Scientist: What surface does this minibinder cover on its target, an IrrE N-terminal-like domain-containing protein from Clostridiaceae?

The target sequence is MEYKDLLKMVEEENIELFENTRIGRLKGLNVDDTITLNTSIKTAQDKKGVLAEELGHYFTTFGDIRDKTRVENVQKEKRARAWGYEQLVGMMDLISAYENGIRNRFELAEYLDVTEDYISDALNHYKDKYGLYYQIDNYTVYFDPLVIFKKF

The starting binder is EFRRELPDGSIIIATVFFDEDDEEDETEEEREARAEALYGIAEALLEVREADDGDRAAVRERAIRFLEQQARSAKGAIREAIERLIRNLRSQ

Modelled complex:
């Protein structure tokens, strides 16, 4: 999923997006139907990851009531980040990269247009969610280390 | 890449997505050691994946022992990756 596809989601949801606002140390902020990305974000890849996380907050947080415990807030953050990981580093994205000749994490990061750290975080998310591996069709994807098996 | 024919006649190709920090001045011996370690990772994971339900614990323990030996010969990022895999297998 490319950055332009994320922007399309922003338009479809009637979200106001501010990309050139300084908001202190925060990289991004989502309040109601507004997303702000800090102008201090250095790279397009970081910006893409930050927008995906803020869209994750928008799509996965319902009934934003301030009576939440600290544990509930951690779970909301995890769901928001997971949404972004699964949009930008999906299982079919990993398989597509493999089929297009991508064979290491640097190339994978370039192919998906995210940082290597973002890929590592996404893989850790999958490991927590699925355990050691996930199987789809004739592929098995191991998450740490990243290993793709293709069965013929 | 790693290629293995299974007993039922099917073929598996495994690719380990690994960046190596020490690539430009790598000796032939270092390149071979890295390839051996990556092969060992793929082999261990294949064995664990193909284990029968009744044998899973025994196969996992055998894979862990194999990976522990591989880690002793490995250095840097590869050794860290093997050690993480061992921890992941133990938490199963």
């Amino acid at each position: 999923m490319e950055y332009k596809d994320l922007l399309k989601m922003v338009e479809e949801e009637n979200i106001e997006l501010f990309e050139n606002t300084r908001i202190g140390r925060l990289k991004g902020l989502n309040v109601d139907d507004t997303i702000t990305l800090n102008t201090s974000i250095k790279t397009a890849q970081d910006k893409k990851g930050v927008l995906a996380e803020e869209l994750g907050h928008y799509f996965t947080t319902f009934g934003d009531i301030r009576d939440k415990t600290r544990v509930e807030n951690v779970q909301k953050e995890k769901r928001a980040r997971a949404w972004g990981y699964e949009q930008l580093v999906g299982m079919m994205d990993l398989i597509s990269a493999y089929e297009n000749g991508i064979r290491n994490r640097f190339e994978l990061a370039e192919y998906l247009d995210v940082t290597e750290d973002y890929i590592s975080d996404a893989l850790n998310h999958y490991k927590d969610k699925y355990g050691l591996y996930y199987q789809i069709d004739n592929y098995t994807v191991y998450f740490d280390p990243l290993v793709i098996f293709k069965k013929f | 890449e790693f290629r293995r024919e299974l007993p039922d006649g099917s073929i598996i190709i495994a690719t380990v997505f690994f960046d190596e920090d020490d690539e430009e001045d790598e000796t032939e011996e270092e390149r071979e050691a890295r390839a051996e370690a990556l092969y060992g990772i793929a082999e261990a994971l294949l064995e664990v994946r193909e284990a029968d339900d009744g044998d899973r614990a025994a196969v996992r323990e055998r894979a862990i022992r194999f990976l522990e030996q591989q880690a002793r010969s490995a250095k840097g990022a590869i050794r860290e990756a093997i050690e993480r895999l061992i921890r992941n297998l133990r938490s199963q």

Colleague: It covers the target's C-terminal strand and neighbouring loops. The binder's second strand pairs with that strand, while its first and third helices lie against nearby side chains. All the structures and binding changes here are computational predictions, not measurements. The binder ends at residue 92, so higher numbers belong to the target.

Scientist: What does the replacement p.Asn88Ala do, in the binder's third helix?

Colleague: Predicted binding is essentially unchanged. Asn88 hydrogen-bonds to target Asp144 and rests against Leu132, whereas alanine only grazes Leu132. Those bonds seem dispensable, and the starting design remains the parent sequence.

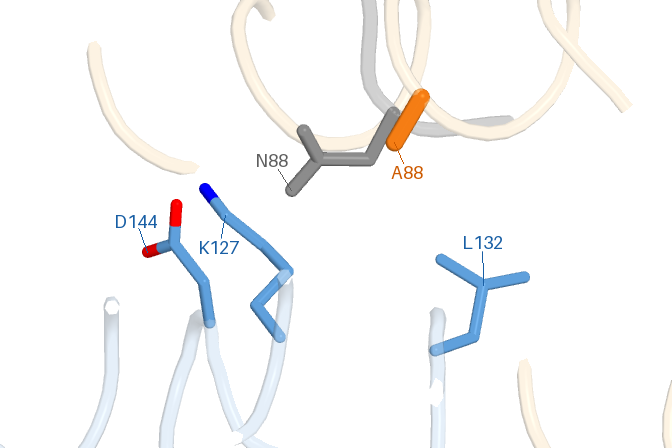
The p.Asn88Ala site near target Lys127, Leu132 and Asp144, with the old side chain gray, the new one orange and target residues blue. In every panel, a dashed line is a polar contact in that particular model; some don't hold up in repeat predictions, and the text doesn't count them.

Scientist: And p.Arg49Leu, in the first helix?

Colleague: It is predicted to strengthen binding greatly. Arginine hydrogen-bonds to target Thr140; leucine instead nestles against Tyr133 and Phe149. This aromatic patch probably suits a compact hydrophobic side chain better than a charged one. The mutant becomes the parent sequence.

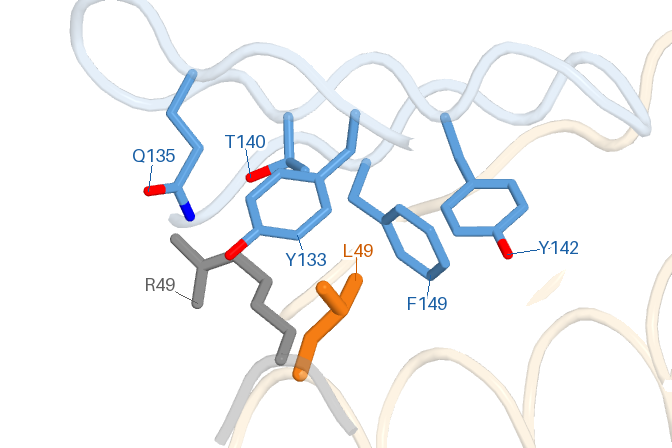
The p.Arg49Leu site with target Tyr133, Thr140 and Phe149.

Scientist: What about p.Ile11Val in the second strand, with p.Ile41Glu in the first helix?

Colleague: The mutant scores far below the parent sequence, and no reliable bound arrangement emerges. Ile11 normally pairs with target Phe152 through its backbone, and Ile41 brushes Pro145 and Val147. A charge beside those nonpolar residues may be costly, but either replacement could be responsible.

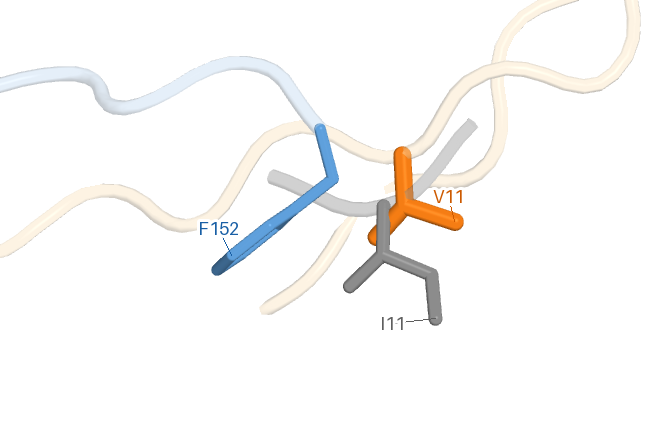
The p.Ile11Val site with target Phe152.

Scientist: How does p.Asp21Glu, in a loop, fare with p.Asn88Arg?

Colleague: The modelled interaction gets weaker. Position 21 has no lasting target contact with either side chain. Arg88 loses the hydrogen bond to the Asp144 backbone and only skims Lys127, Gly131 and Leu132. Since alanine also gives up that bond without a predicted penalty, the cause is unclear.

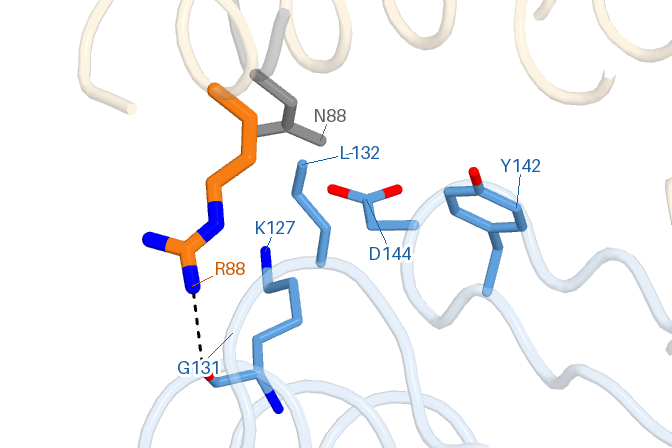
The p.Asn88Arg site with target Lys127, Gly131, Leu132 and Asp144.

Scientist: Suppose the third helix takes p.Arg84Ile and p.Leu89Arg?

Colleague: Predicted binding is much weaker, and the binder's placement becomes uncertain. Isoleucine cannot keep Arg84's salt bridge to target Asp144, while arginine puts a charge where Leu89 lightly meets Tyr142. Either could matter.

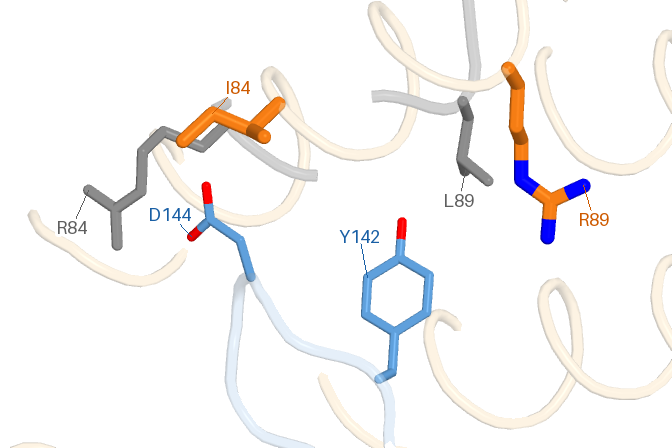
The p.Arg84Ile and p.Leu89Arg sites with target Tyr142 and Asp144.

Scientist: What happens with p.Val16Ile in the second strand and p.Asp19Glu in the following loop?

Colleague: Together they are predicted to weaken binding sharply. Position 16 still touches target Val147. Glu19 gains a salt bridge to Arg105 but loses aspartate's hydrogen bonds to the backbone of Arg105 and Phe106. The shorter acid may fit that backbone better, although the extra bulk at 16 could also contribute.

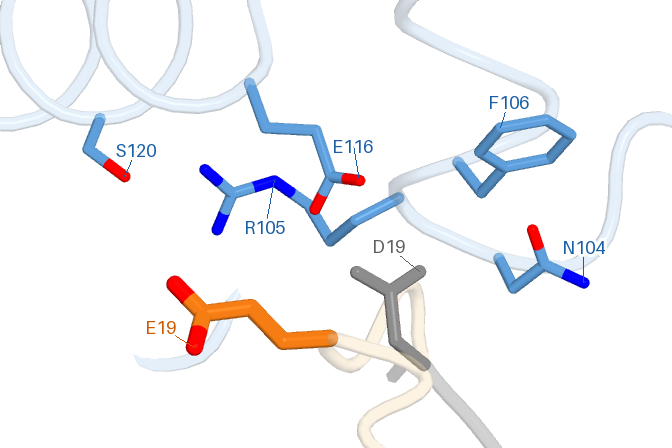
The p.Asp19Glu site with target Arg105, Phe106 and Glu116.

Scientist: And p.Phe17Leu in that loop, with p.Leu85Met in the third helix?

Colleague: This mutant scores below the parent sequence. Leu17 keeps its backbone pairing with target Leu146 and picks up Arg103, but loses the ring's contacts with Tyr98 and Ile102. Met85 retains Pro145 and loses Tyr142. Poorer hydrophobic packing at either site could explain it.

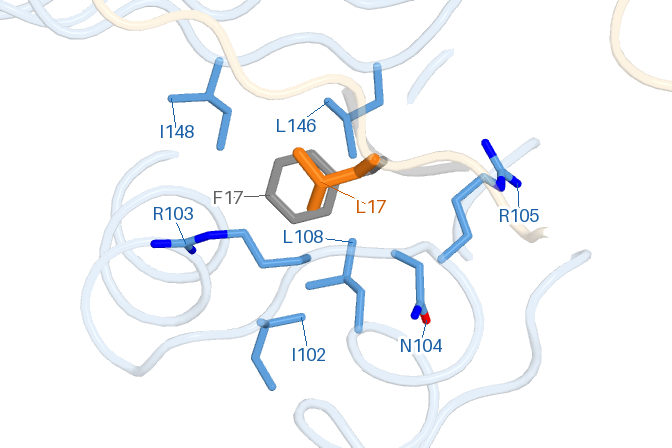
The p.Phe17Leu site with target Ile102, Arg103, Leu146 and Ile148.

Scientist: What comes of p.Arg84Gln with p.Asn88His?

Colleague: The modelled interaction gets far weaker. Neutral Gln84 forfeits the salt bridge to target Asp144, and His88 stays against Leu132 without bonding to the Asp144 backbone. Binder Asp19 also loses its hold on Arg105. Both mutants lacking Arg84 fare badly, which points to the salt bridge, though neither isolates it.

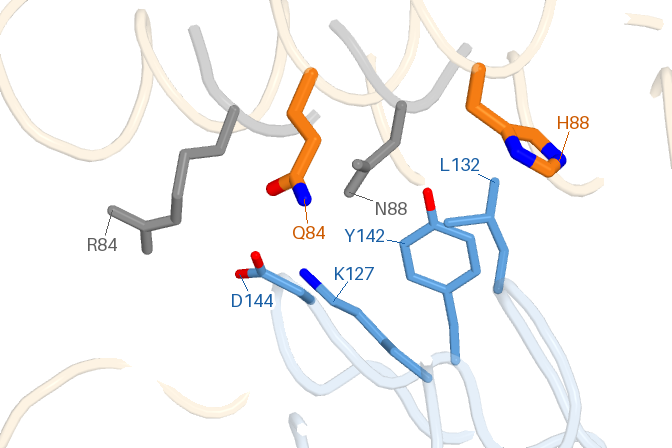
The p.Asn88His and p.Arg84Gln sites with target Lys127, Leu132 and Asp144.

Scientist: How about p.Ala42Gln in the first helix and p.Asp53Glu in the second?

Colleague: Predicted binding is stronger, so both enter the parent sequence. Gln42 brushes target Val147 as well as the Phe149 that alanine reaches, and position 53 makes no steady contact either way. Elsewhere, binder Ile11, Phe17 and Leu49 gain packing, but the replacements' own contacts explain little.

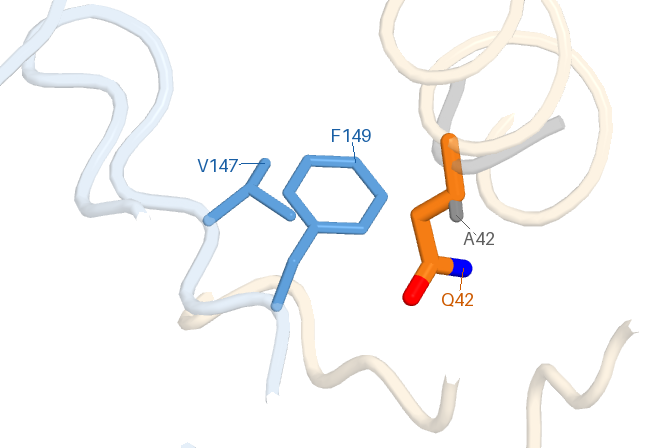
The p.Ala42Gln site with target Val147 and Phe149.

Scientist: What of p.Asp19Phe with p.Leu45Tyr, in the first helix?

Colleague: They are predicted to weaken binding severely, leaving no dependable model of the complex. Phenylalanine cannot make aspartate's side-chain bonds to the target backbone. Tyrosine may also crowd the space Leu45 fills among Tyr142, Val147 and Phe149.

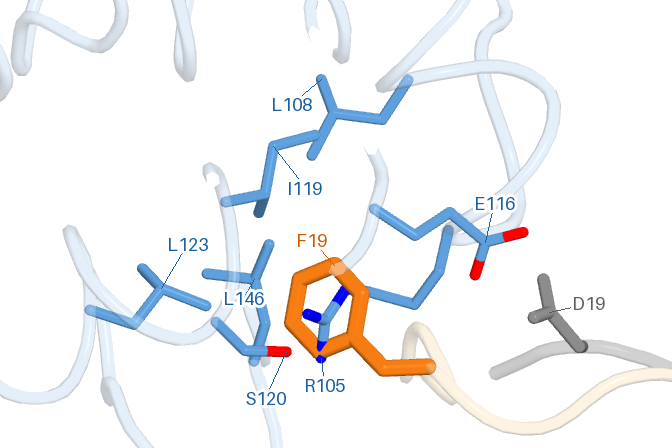
The p.Asp19Phe replacement overlaid on the parent sequence's pose, near target Arg105, Leu108 and Glu116.

Scientist: And p.Phe2Ile alone, in the first strand?

Colleague: It scores below the parent sequence. Neither side chain consistently touches the target, though binder Thr15 loses contact with Arg103. Perhaps the ring supports the binder's own sheet; the contacts don't settle it.

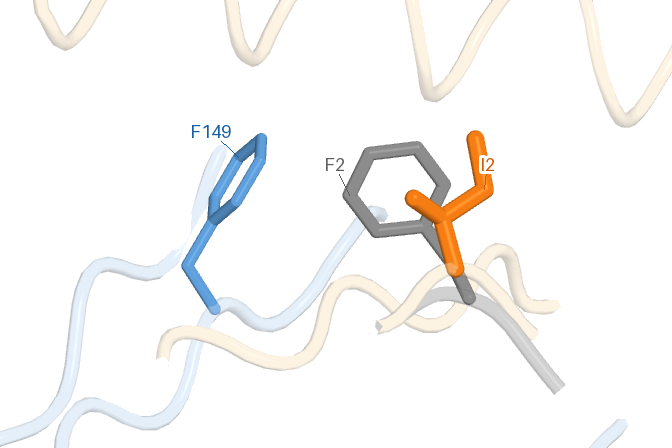
The p.Phe2Ile site with target Phe149.

Scientist: What does p.Phe17Gln do alongside p.Gln42Met?

Colleague: Predicted binding is far weaker. Gln17 adds a hydrogen bond to the backbone of target Ile102 but loses Tyr98 and Ile148, while Met42 merely grazes Phe149. Binder Asp19 also loses its bonds to Arg105 and Phe106. As with leucine, removing the ring may loosen this loop, though neither replacement at 17 comes alone.

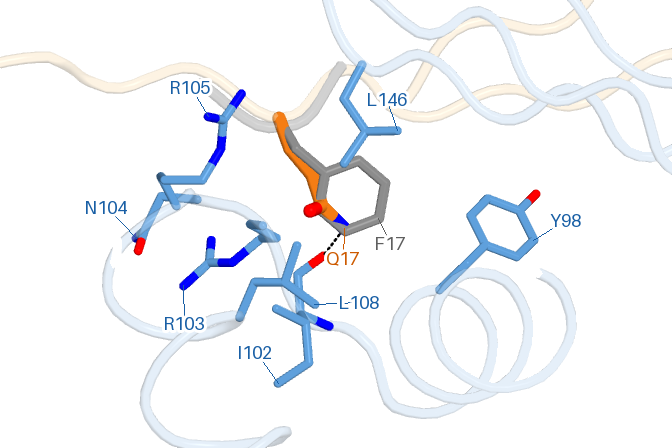
The p.Phe17Gln site with target Tyr98, Ile102, Arg103 and Leu146.

Scientist: And p.Phe2Leu with p.Ile12Leu, in the second strand?

Colleague: The modelled interaction gets weaker. Leu12 touches target Phe149 and Lys151 just as isoleucine does, and Leu2 has no stable target contact. Binder Thr15 again loses Arg103. The resemblance to p.Phe2Ile suggests that the missing ring is at least partly responsible.

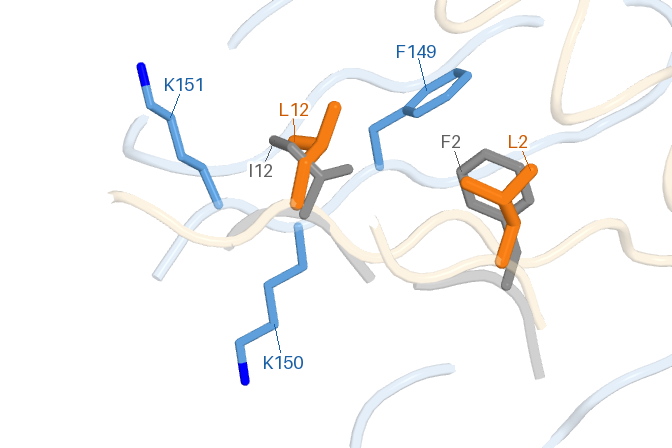
The p.Ile12Leu and p.Phe2Leu sites with target Phe149, Lys150 and Lys151.

Scientist: What if the second strand carries p.Ile12Tyr and p.Thr15Arg?

Colleague: The pair is predicted to strengthen binding and joins the parent sequence. Tyr12 keeps the contacts with target Phe149 and Lys151. Arg15 preserves the backbone pairing with Ile148 and, unlike threonine, hydrogen-bonds to the backbone of Tyr98 and Ile102. Its long side chain plausibly reaches carbonyls exposed where a target helix ends. Binder Phe2 also gains contact with Phe149, and neither replacement can take sole credit.

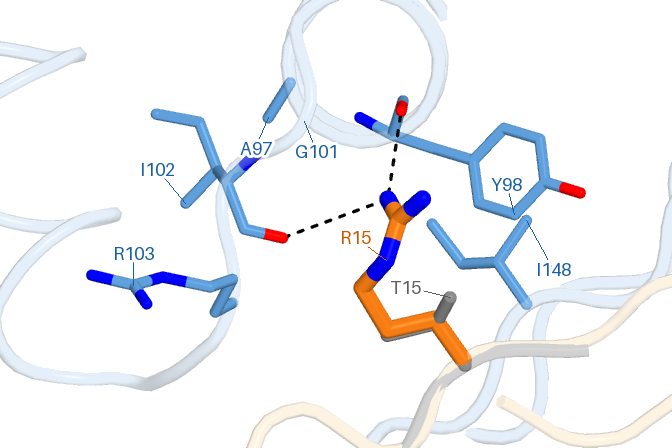
The p.Thr15Arg site with target Tyr98, Gly101, Ile102 and Ile148.

Scientist: How about p.Ile13Arg, on the same strand, with p.Asn88Arg?

Colleague: The mutant scores about level with the parent sequence, which stays. Arg13 keeps the backbone pairing with target Lys150 and the contact with Phe152, but loses a bond to Tyr98. Arg88 trades a hydrogen bond to Asp144 for one to the Lys127 backbone and touches Leu132.

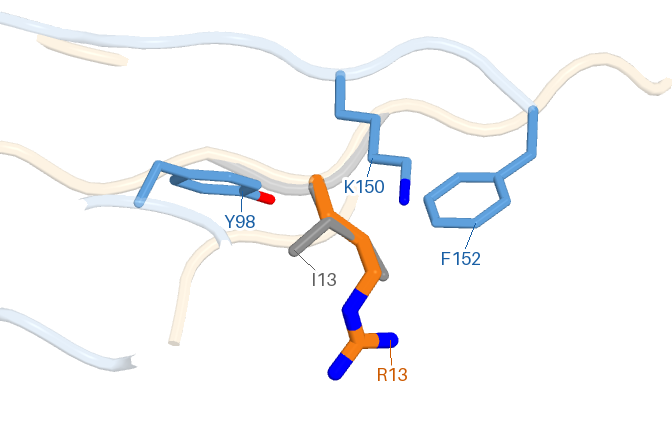
The p.Ile13Arg site with target Tyr98, Lys150 and Phe152.

Scientist: And p.Tyr12Val with p.Asn88Arg?

Colleague: Predicted binding hardly moves, so neither is kept. Valine still reaches target Phe149 and Lys151, suggesting that position 12 needs no ring. Arg88 leaves Asp144 and lies against Leu132 and Lys127, despite the lysine's like charge.

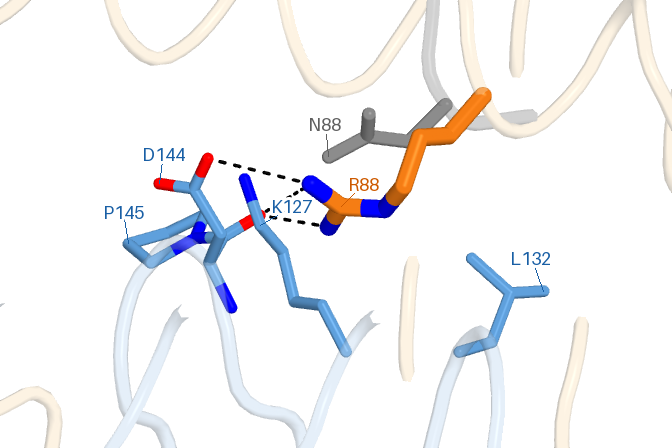
The p.Asn88Arg site with target Lys127, Leu132 and Asp144.

Scientist: What does p.Ile13Arg do by itself?

Colleague: The modelled interaction stays about the same, and the parent sequence is retained. The bond to target Tyr98 goes again, while the Lys150 pairing and Phe152 contact persist. Arginine's hydrocarbon stem can probably stand in for isoleucine here.

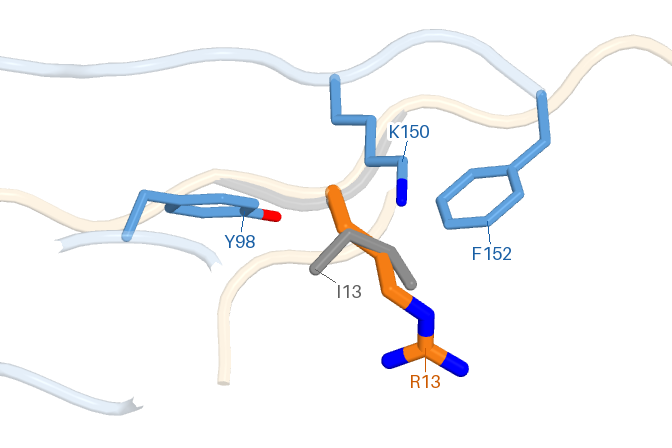
The p.Ile13Arg site with target Tyr98, Lys150 and Phe152.

Scientist: Which design comes out best overall?

Colleague: The one carrying p.Ile12Tyr, p.Thr15Arg, p.Ala42Gln, p.Arg49Leu and p.Asp53Glu. Its predicted binding is far stronger than the starting design's, with a confidently modelled interface.

Its sequence is EFRRELPDGSIYIARVFFDEDDEEDETEEEREARAEALYGIQEALLEVLEADEGDRAAVRERAIRFLEQQARSAKGAIREAIERLIRNLRSQ

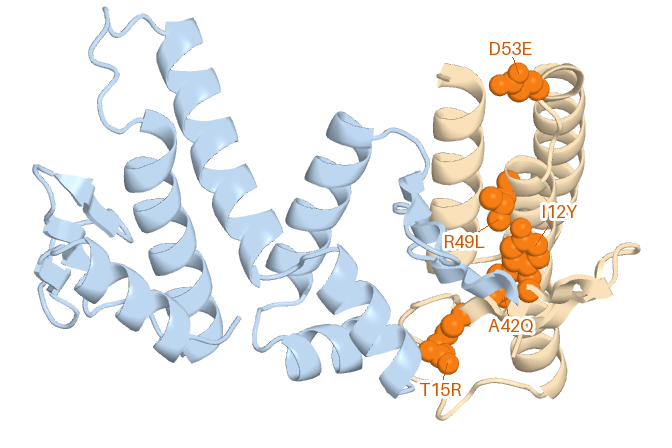
The whole final complex, with the target pale blue, the binder pale orange and side chains that differ from the start as orange spheres.

Scientist: So what does this target want from a binder?

Colleague: The predictions favor backbone pairing from binder residues 11 to 17 along target Leu146 to Phe152, backed by hydrophobic side chains around Phe149. Leucine at 49 has the clearest support, with Leu45 and Leu46 covering the same patch. Phenylalanine at 2 is also preferred, possibly as structural support.

From paired replacements, and so less certainly, they favor an aromatic ring at 17, a short acid at 19 for the Arg105 and Phe106 backbone, arginine at 15 for the Tyr98 and Ile102 backbone, and a positive charge at 84 facing Asp144. Positions 12, 13 and 88 appear more tolerant.

The predictions argue against arginine at 49, against losing the rings at 2 and 17 or the charge at 84, and, tentatively, against lengthening residue 19, enlarging residue 45 or putting charges at 41 and 89.